How can a small protein cover an oily patch without stranding the charges around its rim? That is the problem posed by this site on pyridoxamine 5'-phosphate oxidase from Actinomycetes, where aromatic and small nonpolar side chains lie among aspartates and exposed backbone.

Target sequence: MRAGGELMVSGSESAGDFVDENRRRLSREESVALLSRPLVGVFSSLSEAGWIHSVPVHFLYVDDEIRVLVGADAVKTRNVARTGQATLCVEVTEGPVRSFVSVSGSVAVRRPPLMEDLVALDQRYSRTDFASGWDDAAFAAAAMLSLRPQRWIA

Starting minibinder, 93 residues: MSEEEAKRLFLLGARFLLFLLFGIGDPGTNERLKGVAEEILEFAEKHANLNNELVKQLVALVEKLINQEEAITSKEADRVFDLAKQIRDEALQ

Backbone model:
């Protein structure tokens, strides 16, 4: 049995009672704030075979774009090199409240990644010295996917 | 182990985590990670103090990862990196 008003964080009760009252829709400002937290996102791209390739990623949100560190020859890299598009979905549950943002847009492949972005990823995800462990071979094997948001679902 | 050897072990730990992060969703990632785990094991057995508690934990972990059937997880790769980093930090005091 679903209890009413005390489980509703920000919404009103709706007719039909099948609305997930634990889900909170995010404003654009709140969605941007969610992307600024050190969360795991699901990165989705279209494979050559027509399946959706979805994997968890760490990411940055900087300069109004999402940046994802990848292998230069990774499946997700090849998919976005072919299609120029991807989606990142980030979900969070805080107590009884569930929220998400899904961002789709154009993707550029950048090689090599910038050291400042690697340091920012270390800081965001509470790693120390990981960026300093990179050598020339690691940089040559890496790419940064830069997703510019065009469509938002929250 | 020497400071230089400790730095080399740290770089292997960083490579282990890097290969996990690069390989999420890619076939063959688990076999590549096991290869790096074997390098870590061989290096530690040759150059590290096997009575040191951090080294014992790293060796036990990489032996487990080499032999397990399950795919190596990001949590496990983070732990390999963290142990390698702590061993370096101890050696460099």
């Amino acid at each position: 049995m679903r209890a009413g008003g005390e489980l509703m964080v920000s919404g009103s009760e709706s007719a039909g009672d099948f609305v997930d009252e634990n889900r909170r829709r995010l404003s654009r400002e709140e969605s941007v704030a969610l992307l600024s937290r050190p969360l795991v996102g699901v990165f989705s791209s279209l494979s050559e075979a027509g399946w959706i390739h979805s994997v968890p990623v760490h990411f940055l949100y900087v300069d109004d774009e999402i940046r994802v560190l990848v292998g230069a020859d990774a499946v997700k890299t090849r998919n976005v090199a072919r299609t120029g598009q991807a989606t990142l979905c980030v979900e969070v549950t805080e107590g009884p409240v569930r929220s998400f943002v899904s961002v789709s847009g154009s993707v550029a492949v950048r090689r090599p990644p910038l050291m400042e972005d690697l340091v920012a990823l270390d800081q965001r995800y509470s790693r120390t010295d990981f960026a300093s462990g990179w050598d020339d071979a690691a940089f040559a094997a890496a790419a940064m996917l830069s997703l510019r948001p065009q469509r938002w679902i929250a | 182990m020497s400071e230089e050897e400790a730095k080399r072990l740290f770089l292997l730990g960083a490579r282990f985590l890097l290969f996990l992060l690069f390989g999420i969703g890619d076939p063959g990632t688990n076999e590549r990670l096991k290869g790096v785990a074997e390098e870590i094991l061989e290096f530690a057995e040759k150059h590290a103090n096997l009575n040191n508690e951090l080294v014992k934990q790293l060796v036990a972990l990489v032996e487990k990862l080499i032999n397990q059937e399950e795919a190596i997880t990001s949590k496990e790769a983070d732990r390999v990196f963290d142990l390698a980093k702590q061993i370096r930090d101890e050696a460099l005091q």

All structures and binding effects described here are computed predictions, not laboratory measurements. Each trial mutates the best design so far, called the reference, and is judged against it.

## Trial 1: F22W/I24L

What happens with a larger ring in the binder's first helix and a rebranched side chain in the following loop?

Result: Predicted binding is weaker. Binder Phe22 originally nestles among target Leu69, Val70, Gly71, Trp134, Ala141 and Ala142, while binder Ile24 touches target Val55 and Pro56. The variant cannot be placed reliably, and neither mutation can be blamed alone.

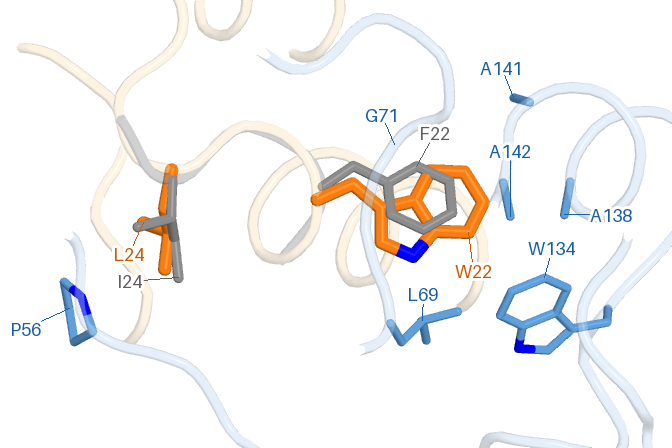
F22W/I24L near target Pro56, Leu69 and Trp134, with old side chains gray, new ones orange and target residues blue. These views use one predicted model apiece and draw its polar contacts as dashes; the text goes by what most predictions agree on, which may be fewer bonds.

## Trial 2: F10R/F81W

Does the site welcome a positive charge on helix 1 and a broader ring on helix 4?

Result: The modelled interface deteriorates. In the reference, binder Phe10 lies against target Asp129, and binder Phe81 against target Phe130. Arginine could in principle pair with the aspartate, but no dependable arrangement emerges.

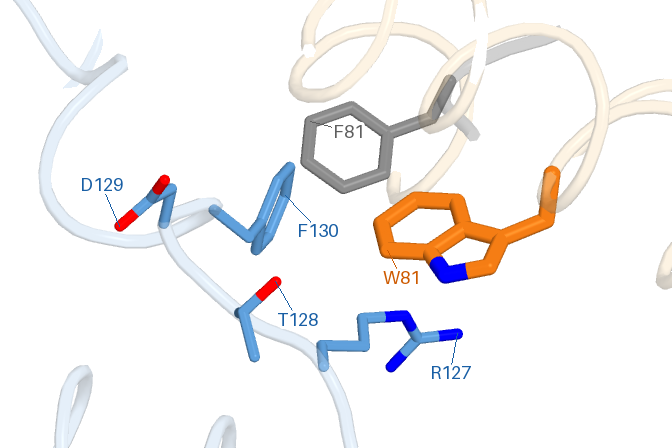
F81W, overlaid on the reference pose, beside target Asp129 and Phe130.

## Trial 3: L21G/F22I

Can two neighbours on helix 1 be trimmed together?

Result: This is a predicted loss, with the binder's placement uncertain. Glycine removes the side chain that binder Leu21 rests on target Phe130 and may loosen the helix, though isoleucine could also contribute.

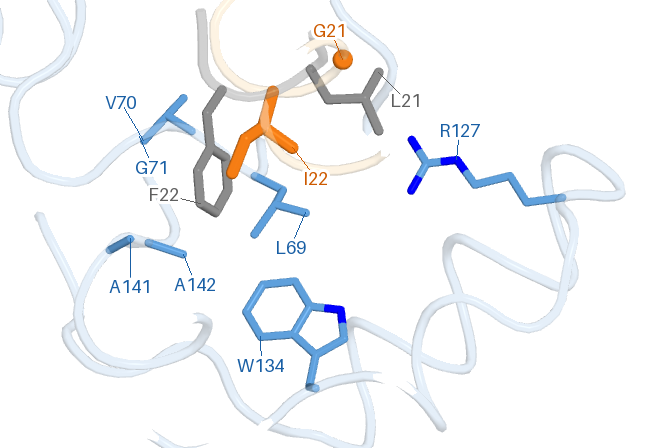
L21G/F22I near target Leu69, Arg127 and Trp134.

## Trial 4: I24A

What if the binder's loop isoleucine shrinks to alanine?

Result: Predicted binding weakens. No trustworthy complex is obtained, but a methyl group probably cannot replace isoleucine's reach toward target Val55 and Pro56.

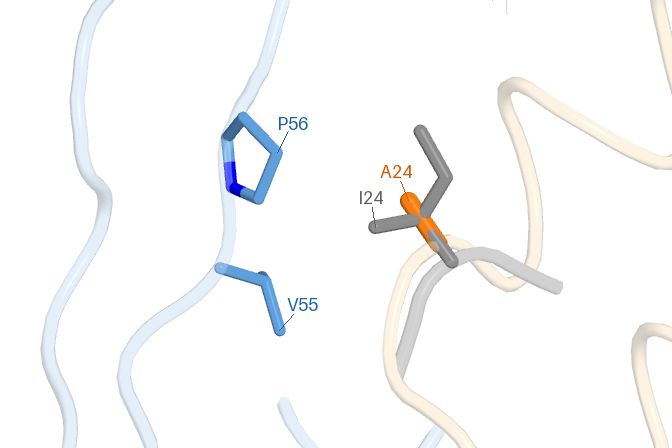
I24A beside target Val55 and Pro56.

## Trial 5: F22H

Can histidine stand in for binder Phe22?

Result: The outcome is a predicted loss, and the docking is unresolved. Histidine's ring nitrogens need hydrogen-bond partners, which the largely nonpolar pocket around target Leu69 and Trp134 may not supply.

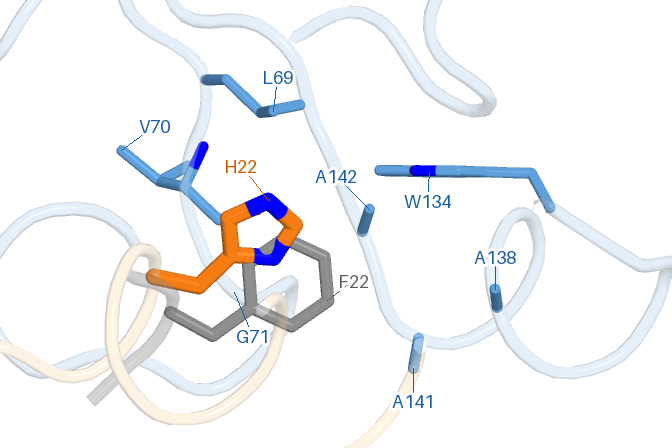
F22H among target Leu69, Trp134 and Ala141.

## Trial 6: L17D/P27W

How do an acid in helix 1 and a bulky ring in the loop fare?

Result: The modelled interface worsens, leaving no reliable geometry. Binder Leu17 originally covers target Phe130, whereas binder Pro27 only grazes target Val75. Burying a charge could be costly, as could losing proline's rigidity.

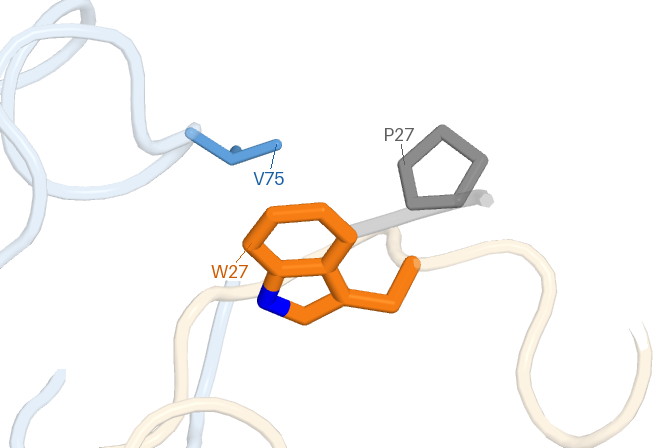
P27W beside target Val75.

## Trial 7: D26L/R88F

What follows when two charged binder residues become hydrophobic?

Result: Binding is predicted to be weaker. Binder Asp26, in the loop, hydrogen-bonds to the backbone of target Val75, and binder Arg88, on helix 4, forms a salt bridge with target Asp129. Neither new side chain can make such bonds, although the variant's own contacts are uncertain.

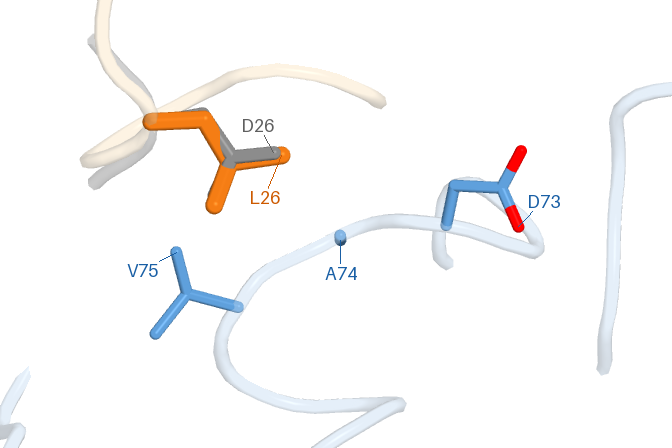
D26L, overlaid on the reference pose, near target Asp73, Ala74 and Val75.

## Trial 8: L11Q

How does a polar glutamine compare with leucine at this position on helix 1?

Result: Predicted binding is far stronger, and L11Q is carried forward. Binder Leu11 touched target Gly133, whereas Gln11 lies against target Asp135, a charged neighbour that plausibly suits an amide better.

Elsewhere, binder Arg8 gains a salt bridge to that aspartate, binder Phe19 meets target Ala141, and binder Lys85 hydrogen-bonds to the backbone of target Thr128. These gains apparently outweigh binder Phe22 losing target Trp134 and binder Ile24 losing target Val55 and Lys76.

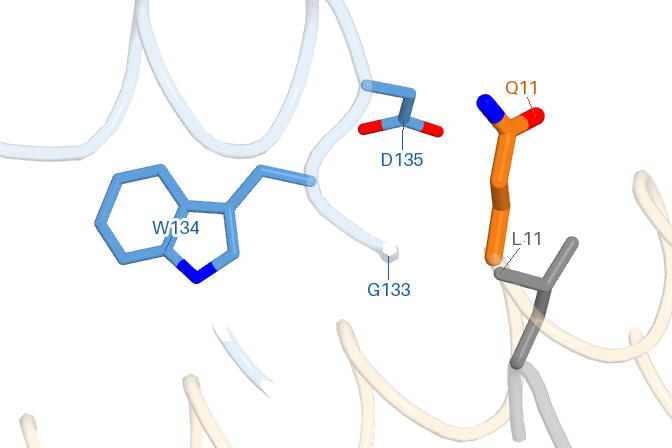
L11Q beside target Gly133, Trp134 and Asp135.

## Trial 9: L18W

Does tryptophan suit binder position 18, where helix 1 faces two target rings?

Result: The predicted loss is large. Like leucine, tryptophan touches target Phe130 and Trp134, but it gives up target Ala138. Binder Ala14 also leaves Phe130, and binder Lys85 loses its bond to the target backbone, suggesting that the bulk wedges the surfaces apart.

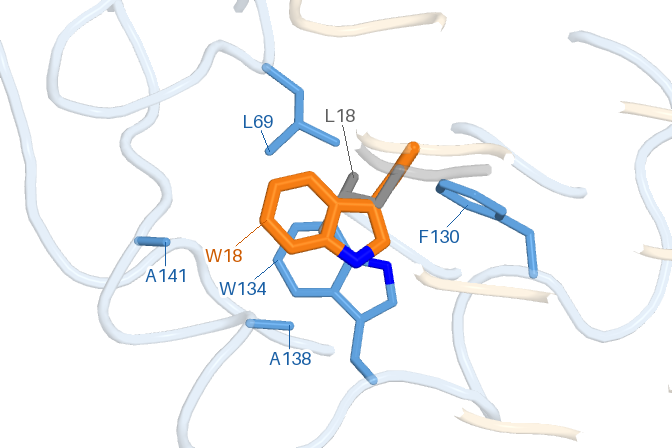
L18W among target Phe130, Trp134 and Ala138.

## Trial 10: L18A

What about alanine at the same position?

Result: The modelled interface improves greatly, so L18A joins the reference. Alanine still reaches target Phe130 and Trp134. Binder Arg15 takes over the contact with target Ala138, and binder Phe22 settles against target Trp134 and Ala141. Alanine outranks leucine, which outranks tryptophan, so a small side chain probably lets the helix seat more closely.

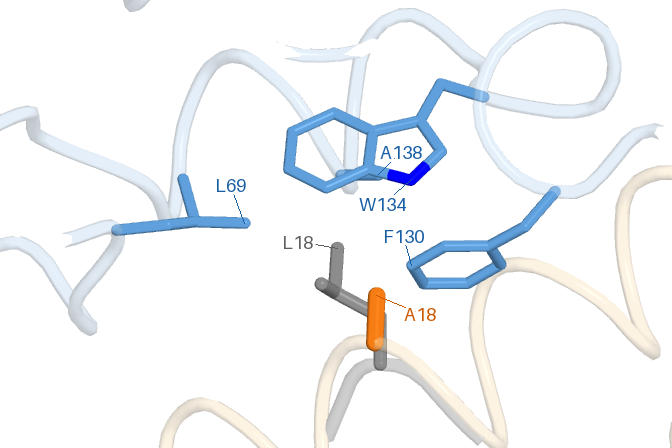
L18A among target Phe130, Trp134 and Ala138.

## Trial 11: F22S

What happens if binder Phe22 now becomes a small, polar serine?

Result: Predicted binding is about the same, and the reference stands. Serine gives up most of the ring's packing but still touches target Val70, and its backbone hydrogen-bonds to that of target Gly71. The new bond may offset the lost packing.

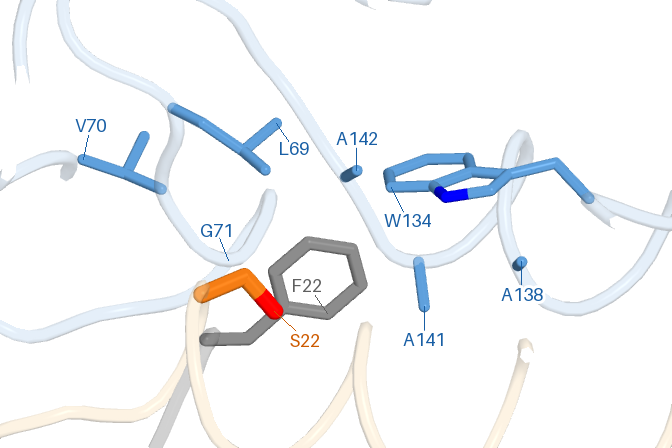
F22S near target Val70, Gly71 and Trp134.

## Trial 12: R88A

How does cutting binder Arg88 back to alanine affect the interface?

Result: It brings a predicted loss. The salt bridge to target Asp129 disappears, and alanine makes no lasting contact. Binder Lys85 pairs with the aspartate instead but releases the backbone of target Thr128, so one lysine apparently cannot do both jobs.

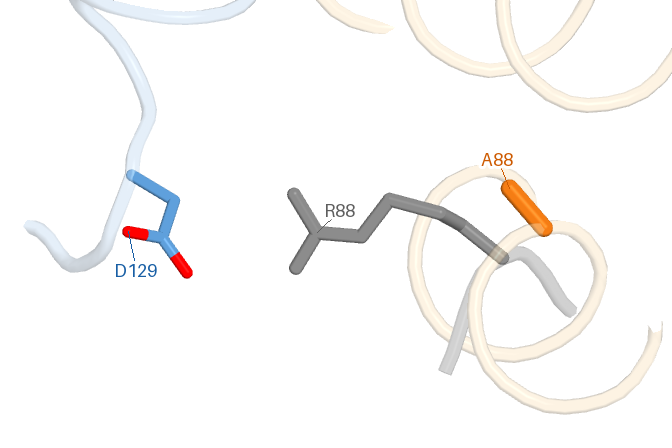
R88A beside target Asp129.

## Trial 13: F22Y

What does adding a hydroxyl to binder Phe22 do?

Result: The modelled interface deteriorates. Tyrosine keeps the ring's packing partners and adds hydrogen bonds to the backbone of target Gly71 and Ala138. These contacts do not explain the loss, a reminder that extra hydrogen bonds need not help.

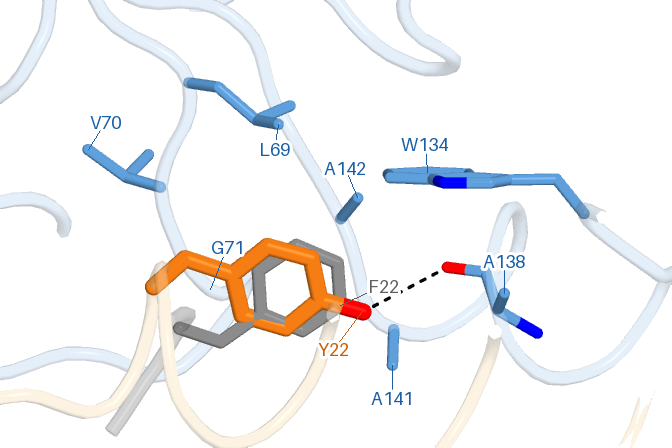
F22Y among target Gly71, Trp134 and Ala138.

## Trial 14: F22M/D26E

How does the binder fare with flexible methionine in the pocket and a longer acid in its loop?

Result: This is a predicted gain, and both mutations are kept. Binder Met22 touches the same residues as phenylalanine. Binder Glu26 preserves aspartate's packing on target Ala74 and Val75, its hydrogen bond to Val75's backbone and its salt bridge with target Lys76, while binder Gly25 loses a hydrogen bond to target His53. Flexibility may ease the fit, but the contacts reveal no clear cause, and neither mutation is tested alone.

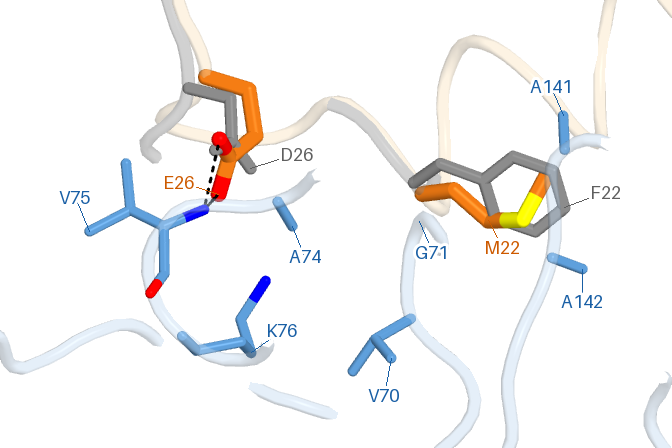
F22M/D26E near target Val70, Val75, Lys76 and Ala141.

## Trial 15: F81Q

Can glutamine replace binder Phe81 on helix 4?

Result: Predicted binding is weaker. Glutamine still meets target Phe130 and adds target Thr128. Despite new backbone hydrogen bonds elsewhere, binder Gln11 slips from target Asp135 to Gly133, and binder Arg15 leaves target Ala137 and Ala138. Phenylalanine's shape may help keep helix 1 aligned.

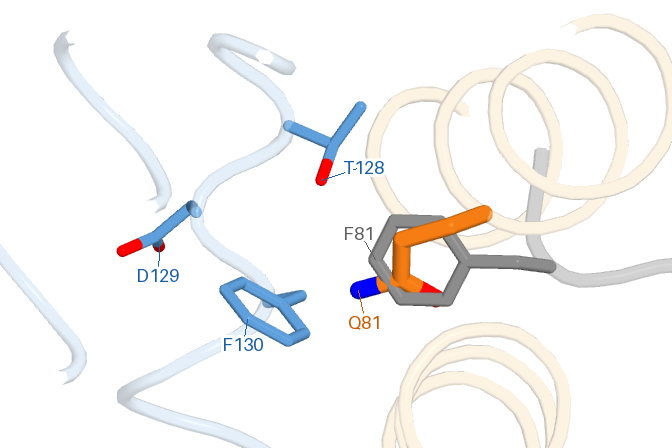
F81Q beside target Thr128, Asp129 and Phe130.

## Trial 16: L17I/K85R

What comes of two conservative swaps, on helices 1 and 4?

Result: Together they give a predicted loss. Binder Ile17 retains target Phe130, but binder Ala14 loses it. Binder Arg85 touches target Thr128 without lysine's hydrogen bond to its backbone. Either mutation could be responsible.

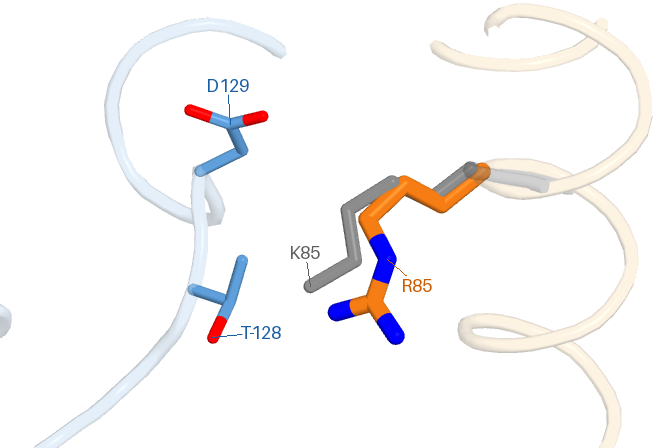
K85R beside target Thr128 and Asp129.

## Trial 17: L17W

How does a large aromatic side chain compare with binder Leu17?

Result: The modelled interface worsens. Tryptophan reaches target Arg127 as well as Phe130, yet binder Ala14 parts from Phe130 and binder Met22 from target Ala141. The added bulk may lift neighbouring helical turns away.

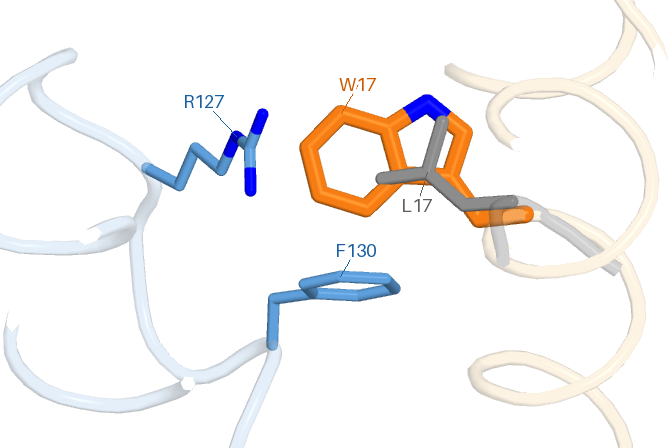
L17W beside target Arg127 and Phe130.

## Trial 18: A14Q

What if binder Ala14, on helix 1, grows into glutamine?

Result: Binding is expected to be weaker. Alanine sits against target Phe130 and Gly133, whereas glutamine touches target Trp134 and hydrogen-bonds to the target backbone at Asp129, Phe130 and Ser132. Although other contacts form, binder Phe10, Met22 and Lys85 lose their links to target Gly133, Trp134 and Thr128, respectively. Making room for glutamine seems to cost more than its bonds return.

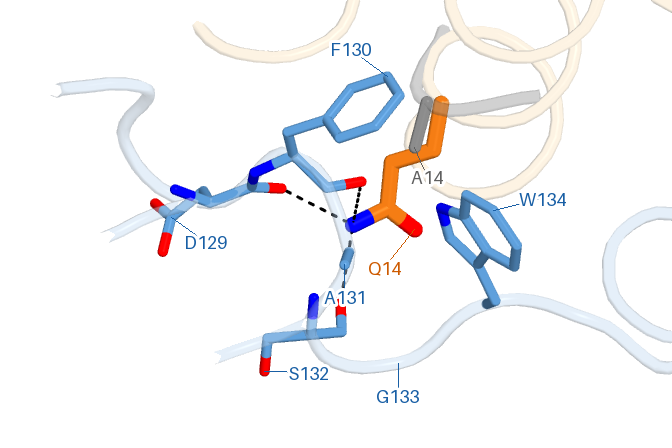
A14Q among target Asp129, Phe130, Ser132 and Trp134.

## What the target wants

The best design in the series carries L11Q/L18A/F22M/D26E, with a confidently modelled interface and far stronger predicted binding than the start.

Final sequence: MSEEEAKRLFQLGARFLAFLLMGIGEPGTNERLKGVAEEILEFAEKHANLNNELVKQLVALVEKLINQEEAITSKEADRVFDLAKQIRDEALQ

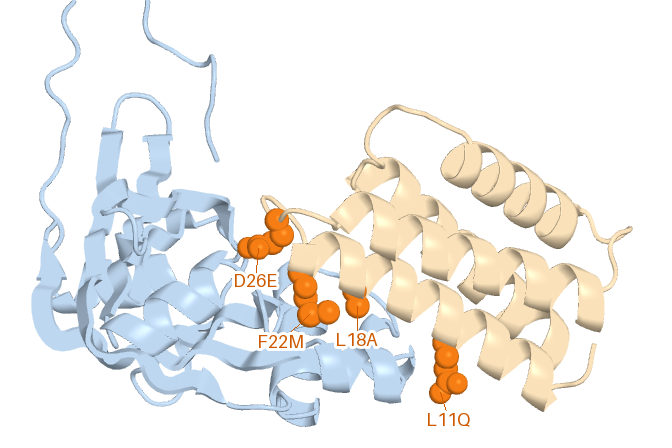
The final complex, with the target pale blue, the binder pale orange and side chains that differ from the start as orange spheres.

The predictions favor a helix lying close over target Phe130 and Trp134, with alanines at binder positions 14 and 18, and with binder Leu17, Leu21 and Phe81 surrounding Phe130. At the rim they favor polar partners: binder Arg8, Gln11 and Arg15 for target Asp135, binder Lys85 and Arg88 for target Thr128 and Asp129, and an acid at binder position 26 for target Val75 and Lys76. Some of these roles rest only on contacts or paired mutations.

At binder position 22, methionine ranks best when accompanied by Glu26, while serine matches phenylalanine in the one setting tested. The predictions argue against polar rings there, extra bulk at binder positions 14, 17 and 18, removing binder Arg88 and, at least in the starting design, shortening binder Ile24.